User: Which surface does this 63-residue minibinder cover on its target, a bacterial putative nucleic-acid-binding protein containing a Zn-ribbon?

Target: MTTERDYGRLLTQTFSTPMPYEWSIGKYGSVFFHEIKEHQRFVGIRCPQCGKVYVPPRRLCAPCWNEMEEFVALPNMGTIMAFSVVNYPFPDPATGVQRPIPYTYGCIRIDGSDNIFYHVINETNVEKIAVGMKVEAVFRDKEEMQGNIQDIKHFRILD

Starting binder: HSAFEELLELYEELVQELADDDDDDDDDKRAILAFVLYNIFIAYYAYENGGGPDSVYIRVPLS

Backbone model:
């Protein structure tokens, strides 16, 4: 009669309280968006122990389990590590707005970083996109900057 | 096969590769896995609503 564990309640409460949008803007996120808005450049953060550079900046290097504090300027260029071309309307979970189709979403290695950065690529013809191609970020005009991820309009393929 | 079924096969292959490669700093493989999973949700949504096999095209490295 006394099953005193309420695992269902704990799981439900965990689901009902996650607010990742509200919690993603901290010191580290603020630096990232500030540098894009004011200087149209990427910054990452370097782990003092292993030397890995993360973009956007994060508080912890997970393998080393230490806080990071050294911000590093990064170039606006990178390499396509993976991509998808989406040709069916799907509401963007972050904004609730459907992107015009087709669109290309990519896993990008920003030069000098050691993680993957997700963003749109402005080429949608699958015959013109390949893993390993070089890309460059295209920013909003400075007057239109809002301090959010859409300040990066897309990545364009070089060459 | 539908785009959804193809993506599920890719996901299963990637999960197996991550399980076989016990490297705790494999941030790229986890990011690629999350990317594939996101595209699976899109493909499933399209399949449920009458979308065709060209609803999602994906290219990921498999090793």
């Amino acid at each position: 009669m006394t099953t005193e564990r309420d695992y269902g309640r704990l799981l439900t409460q965990t689901f009902s309280t996650p607010m990742p949008y509200e919690w993603s803007i901290g010191k580290y996120g603020s630096v990232f968006f500030h540098e894009i808005k004011e200087h149209q450049r990427f910054v990452g953060i370097r782990c003092p122990q292993c030397g890995k550079v993360y973009v956007p900046p994060r508080r912890l290097c997970a393998p080393c389990w230490n806080e990071m504090e050294e911000f590093v300027a990064l170039p606006n260029m990178g390499t396509i590590m993976a991509f998808s071309v989406v040709n069916y309307p799907f509401p963007d979970p972050a904004t609730g707005v459907q992107r015009p189709i087709p669109y290309t979403y990519g896993c990008i290695r920003i030069d000098g970083s050691d993680n993957i950065f997700y963003h749109v690529i402005n080429e949608t013809n699958v015959e013109k996109i390949a893993v390993g191609m070089k890309v460059e970020a295209v920013f909003r005009d400075k007057e239109e900057m809002q301090g959010n991820i859409q300040d990066i309009k897309h990545f364009r393929i070089l060459d | 096969h539908s785009a959804f079924e193809e993506l599920l096969e890719l996901y299963e292959e990637l999960v197996q590769e991550l399980a076989d490669d016990d490297d705790d700093d494999d941030d790229d493989k986890r990011a690629i896995l999350a990317f594939v999973l996101y595209n699976i949700f899109i493909a499933y949504y399209a399949y449920e609503n009458g979308g065709g096999p060209d609803s999602v095209y994906i290219r990921v490295p498999l090793s």

Reply: It covers several target strands and adjoining loops, rich in aromatic residues. The binder's second helix lies across them, and its strand pairs with target F83 and V85. All structures and binding outcomes here are computed rather than measured.

User: Does mutating the binder with N39Q/Y57S weaken its hold?

Reply: Yes, the predicted hold is weaker. Helix residue Q39 keeps the hydrogen bond to target S84, while strand residue S57 still touches target V126 but loses tyrosine's packing on F83. Either mutation could be responsible, and the starting design stays.

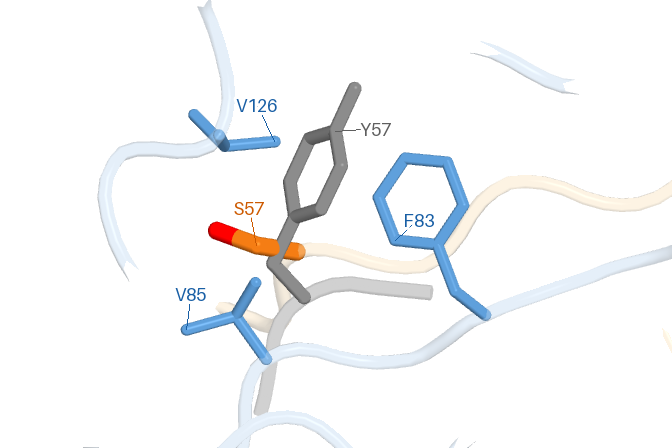
Y57S near target F83, V85 and V126, with the old side chain gray, the new one orange and target residues blue. The close-ups each come from a single predicted structure, whose polar contacts are dashed; the text goes by what most predictions agree on, which may be fewer bonds.

User: True or false: Y38E/Y57I boosts affinity.

Reply: True, predicted affinity rises, making this the best design so far. E38 gives up tyrosine's contact with target Y105. I57 loses target F83, as serine did, but keeps V126 and the backbone bond to V85. Isoleucine suits strands and nonpolar neighbors, which may help, though both mutations carry forward untested alone.

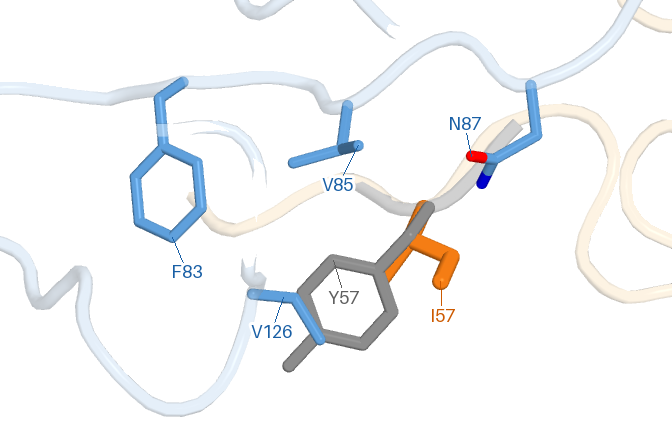
Y57I near target F83, V85, N87 and V126.

User: Does adding A31V/I58H make it stick better?

Reply: No, predicted binding is far worse, with no reliable pose. Binder A31 sits against target I116 and bonds through its backbone to Y118, while binder I58 rests on target S84. Larger replacements may crowd either spot.

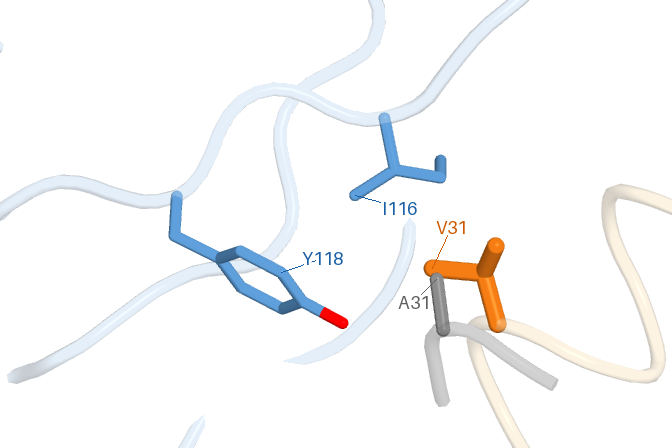
A31V near target I116 and Y118.

User: Does D28P/V56I loosen the hold?

Reply: Yes, the modelled hold is much weaker. Strand residue I56 gains contact with target V86, but P28 loses aspartate's salt bridge to target R109. Proline may also disturb the binder's helix.

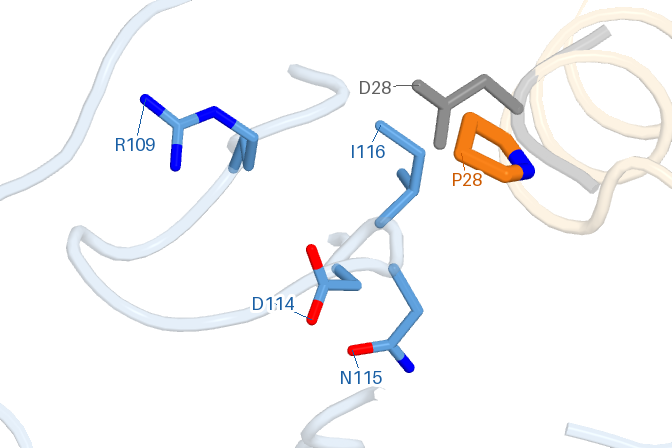
D28P near target R109, D114, N115 and I116.

User: True or false: N49F/V60Q raises affinity.

Reply: False; predicted affinity falls sharply, and the binder's placement becomes uncertain. Helix residue N49 normally contacts target Y88, and loop residue V60 lies against target A82. Polar glutamine may suit that small nonpolar partner poorly, but the bulky phenylalanine could also be responsible.

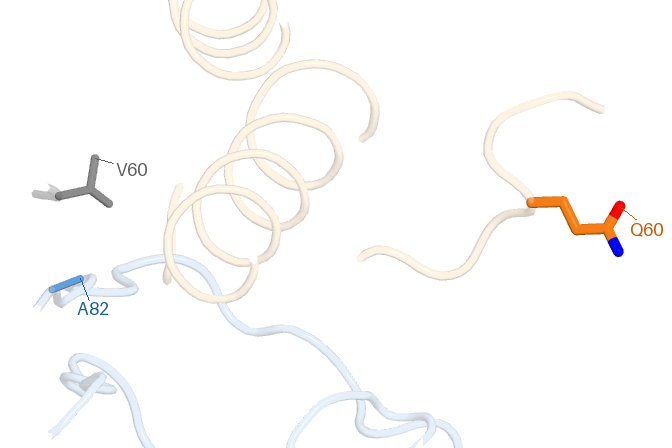
V60Q laid onto the earlier design's pose, near target A82.

User: Does D54Y/I58H improve binding?

Reply: No, computed binding is worse. Loop residue Y54 keeps the backbone bond to target N87, but H58 only grazes target F83 and S84. Histidine probably replaces isoleucine's packing poorly.

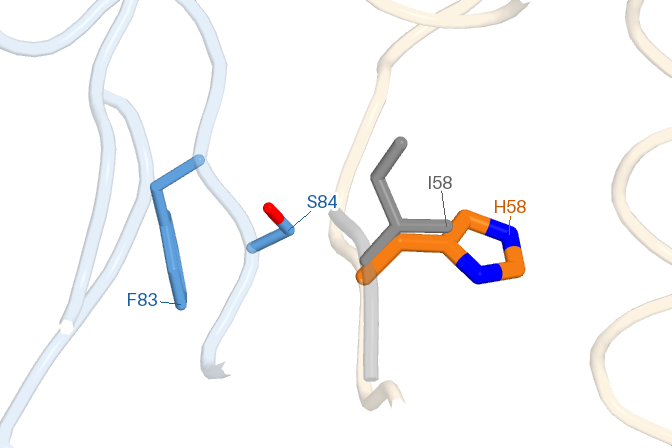
I58H near target F83 and S84.

User: Does E38R/I57Y reduce the hold?

Reply: Yes, the predicted hold is reduced. Binder position 38 has no lasting contact with either charge, and Y57 regains target F83. Recovering that contact is not enough to make this pair favorable.

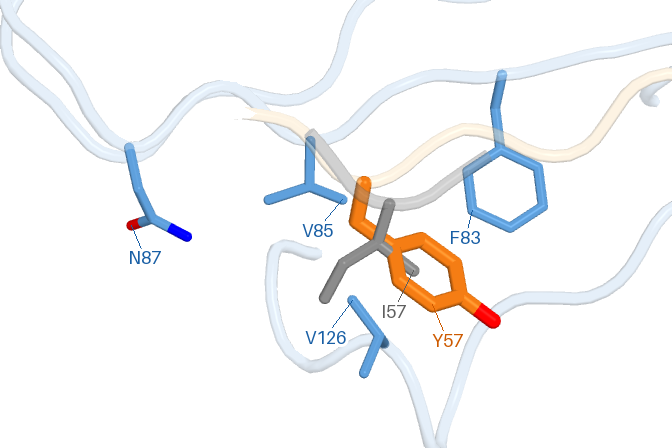
I57Y near target F83, V85, N87 and V126.

User: True or false: L37R/F41Y increases affinity.

Reply: True, modelled affinity increases, and both helix mutations join the best design so far. Binder position 37 makes no stable contact before or after. Y41 packs against target L10, whereas phenylalanine only brushed F90, and binder D25 regains a salt bridge to target K52. These contacts may help, as may replacing a nonpolar leucine with soluble arginine.

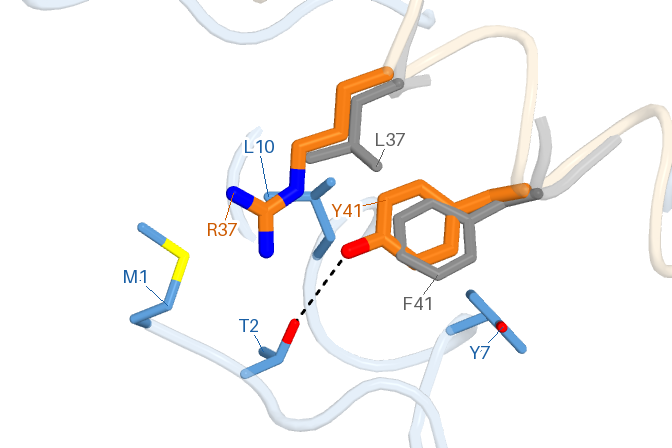
F41Y and L37R, with target M1, T2, Y7 and L10.

User: Does N49R/I58T make it stick better?

Reply: No, predicted binding stays roughly level, so neither mutation is kept. R49 loses the backbone bond and most contact with target Y88, while T58 trades packing on target S84 for a hydrogen bond. A loss and a gain may cancel.

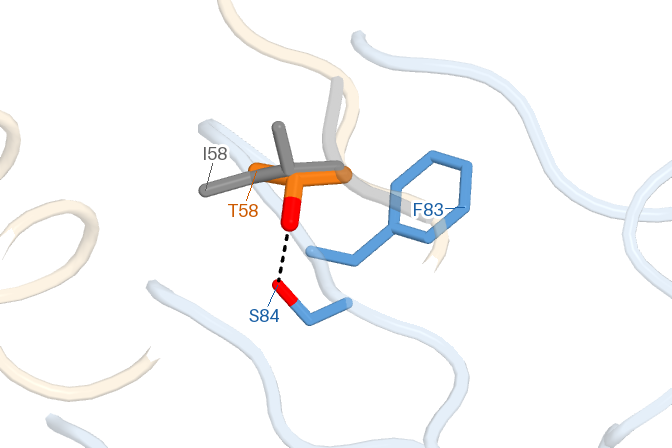
I58T near target F83 and S84.

User: Does Y45L/R59Y weaken the hold?

Reply: Yes, the computed hold is far weaker. Helix residue L45 keeps target F90 but loses Y88 and P91. Strand residue Y59 keeps target F83 and adds V126, which binder I57 no longer touches. Leucine probably covers the target's aromatic loop less well, though Y59 may contribute.

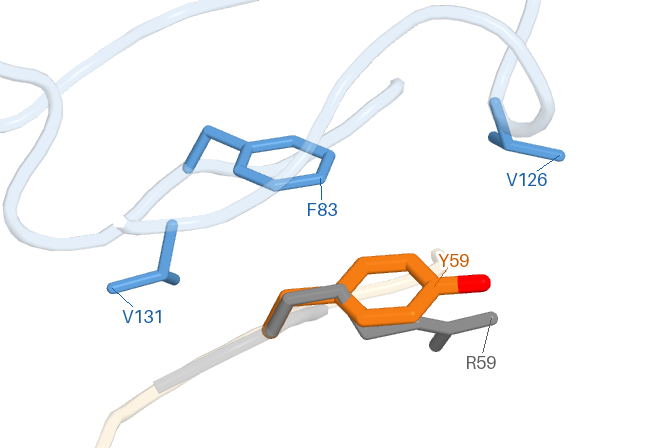
R59Y near target F83, V126 and V131.

User: True or false: D28E/I58Y boosts affinity.

Reply: False; predicted affinity drops steeply, with no dependable pose. Glutamate keeps the charge that pairs with target R109 but lengthens the side chain, while tyrosine adds bulk by target S84. Either could spoil the fit.

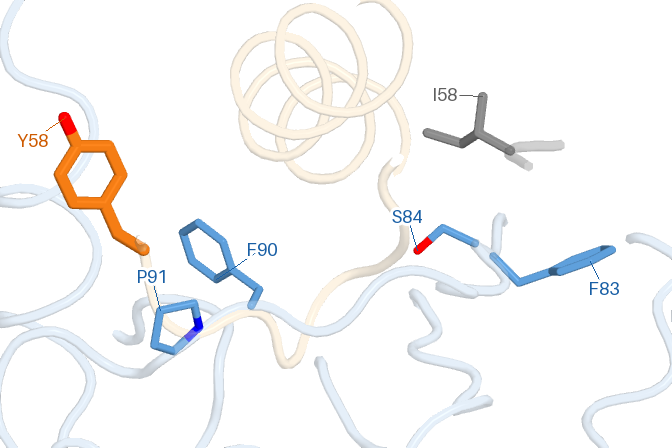
I58Y laid onto the earlier design's pose, near target F83, S84, F90 and P91.

User: Does Y44W/I58T improve binding?

Reply: No, modelled binding is far worse, and no convincing complex emerges. Helix residue Y44 only skims target Y7, and I58T was tolerated alongside N49R. Tryptophan or this particular combination may be responsible; the contacts cannot say.

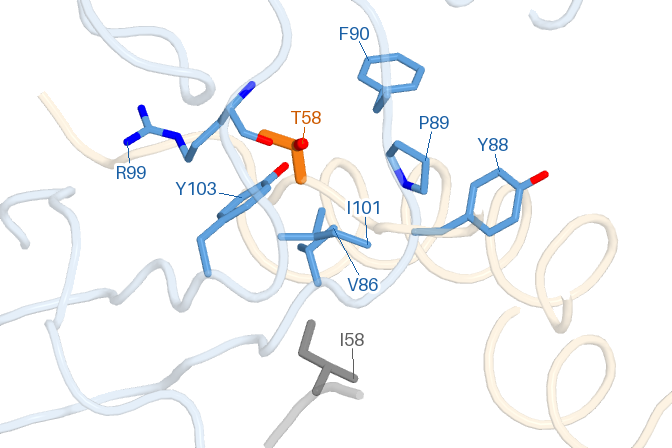
I58T laid onto the earlier design's pose, with target residues including V86, Y88, F90 and Y103.

User: Does E38D/A46S reduce the hold?

Reply: Yes, the predicted hold is greatly reduced, and the pose is unreliable. In the best design so far, E38 reaches target P20 and A46 sits against target Y88. Aspartate is shorter, serine is more polar, and both favor helices less, which may matter.

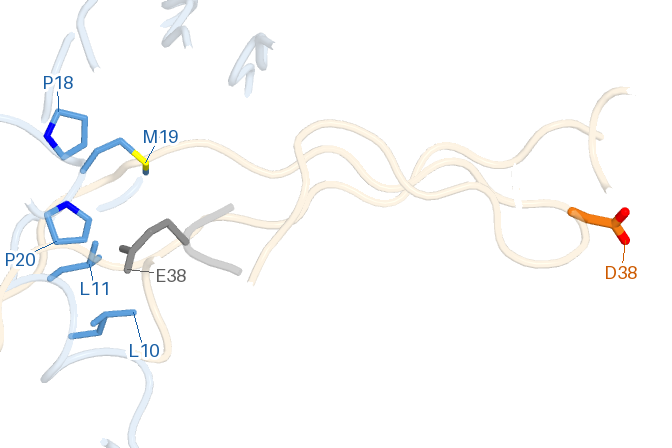
E38D laid onto the earlier design's pose, near target L10, L11, P18, M19 and P20.

User: True or false: Y45A/G51L raises affinity.

Reply: False; computed affinity goes down. A45 still touches target Y88 and F90 but loses P91, while loop residue L51 packs on Y88, which glycine hardly reached. The added leucine may not make up for the missing ring.

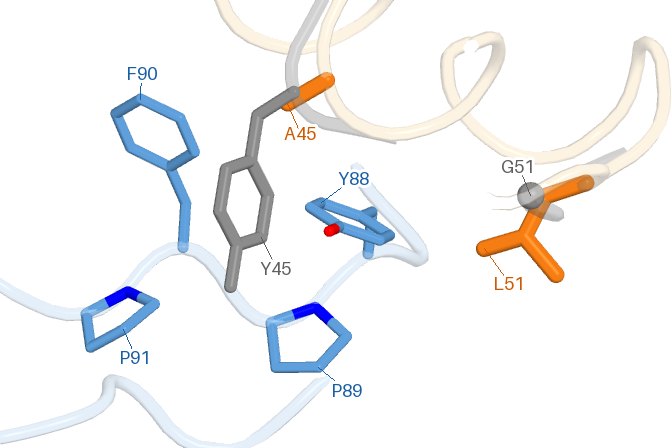
Y45A and G51L near target Y88, P89, F90 and P91.

User: Does D28T/P61Q make it stick better?

Reply: No, predicted binding worsens. Loop residue Q61 trades packing on target M81 for a backbone bond to it and contact with V131. Neutral T28 keeps target I116 but loses the R109 salt bridge, a plausible cost.

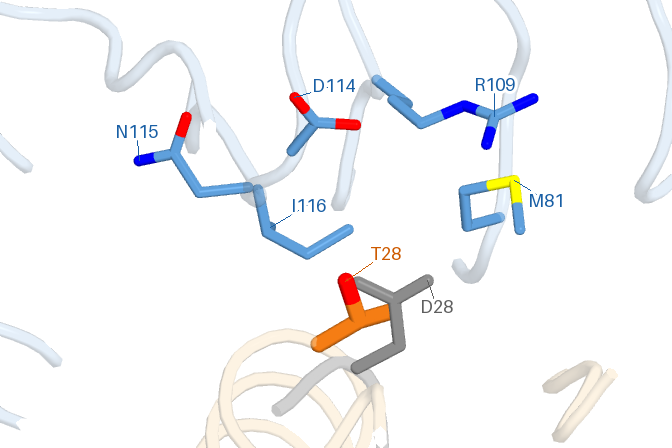
D28T near target M81, R109, D114, N115 and I116.

User: Does N39S/Y44W loosen the hold?

Reply: Yes, the modelled hold is looser. S39 still bonds to target S84, W44 finds no consistent partner, and binder Y41 loses target L10. Tryptophan may disturb its helix neighbors, though serine's share is unknown.

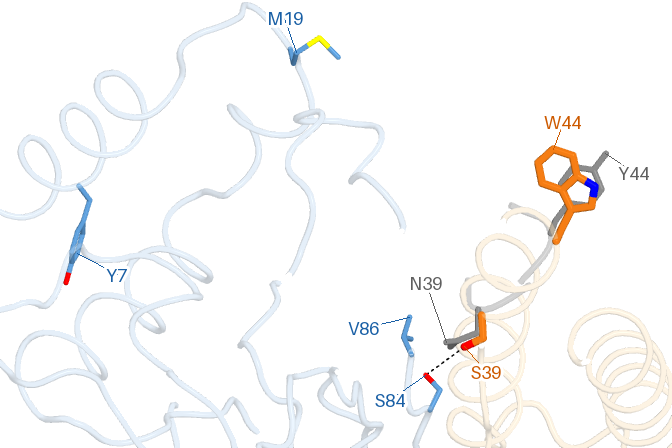
N39S and Y44W, with target Y7, M19, S84 and V86.

User: Which design comes out best overall?

Reply: The one carrying L37R/Y38E/F41Y/Y57I, which is predicted to bind better than the start, with a confidently modelled interface.

Final binder: HSAFEELLELYEELVQELADDDDDDDDDKRAILAFVRENIYIAYYAYENGGGPDSVIIRVPLS

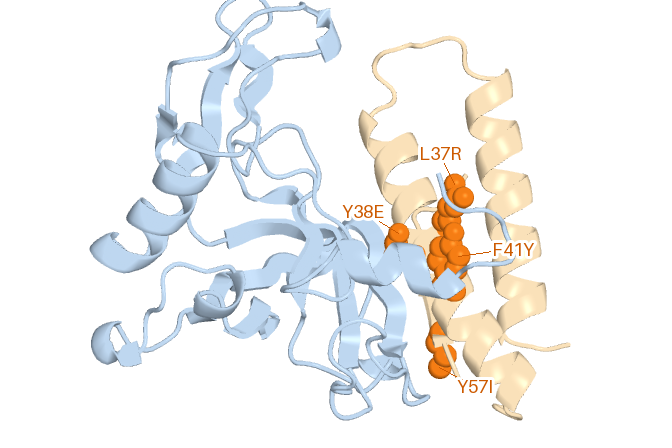
The whole final complex, with the target pale blue, the binder pale orange and side chains that differ from the start as orange spheres.

User: What does this target want from a binder?

Reply: The predictions favor a largely nonpolar helix face beside a paired strand. Binder F35, never mutated, lies among target F83, Y105, C107 and Y118. Binder I42, aromatic Y45 and small A46 cover the target's V86 to P91 stretch, while Y41 reaches target L10. On the binder strand, positions 57 and 59 make backbone bonds to target V85 and F83, with isoleucine favored at 57 and 58. Polar anchors are binder D28 to target R109, binder N39 to target S84, and binder D25 and D27 to target K52. Binder R37 and E38 belong to the favored set, without a clear contact explanation.

The predictions discourage replacing binder D28, shrinking Y45, enlarging A31, or placing rings at 58 or tryptophan at 44. Every mutation came with a partner, so these single-position preferences remain inferences.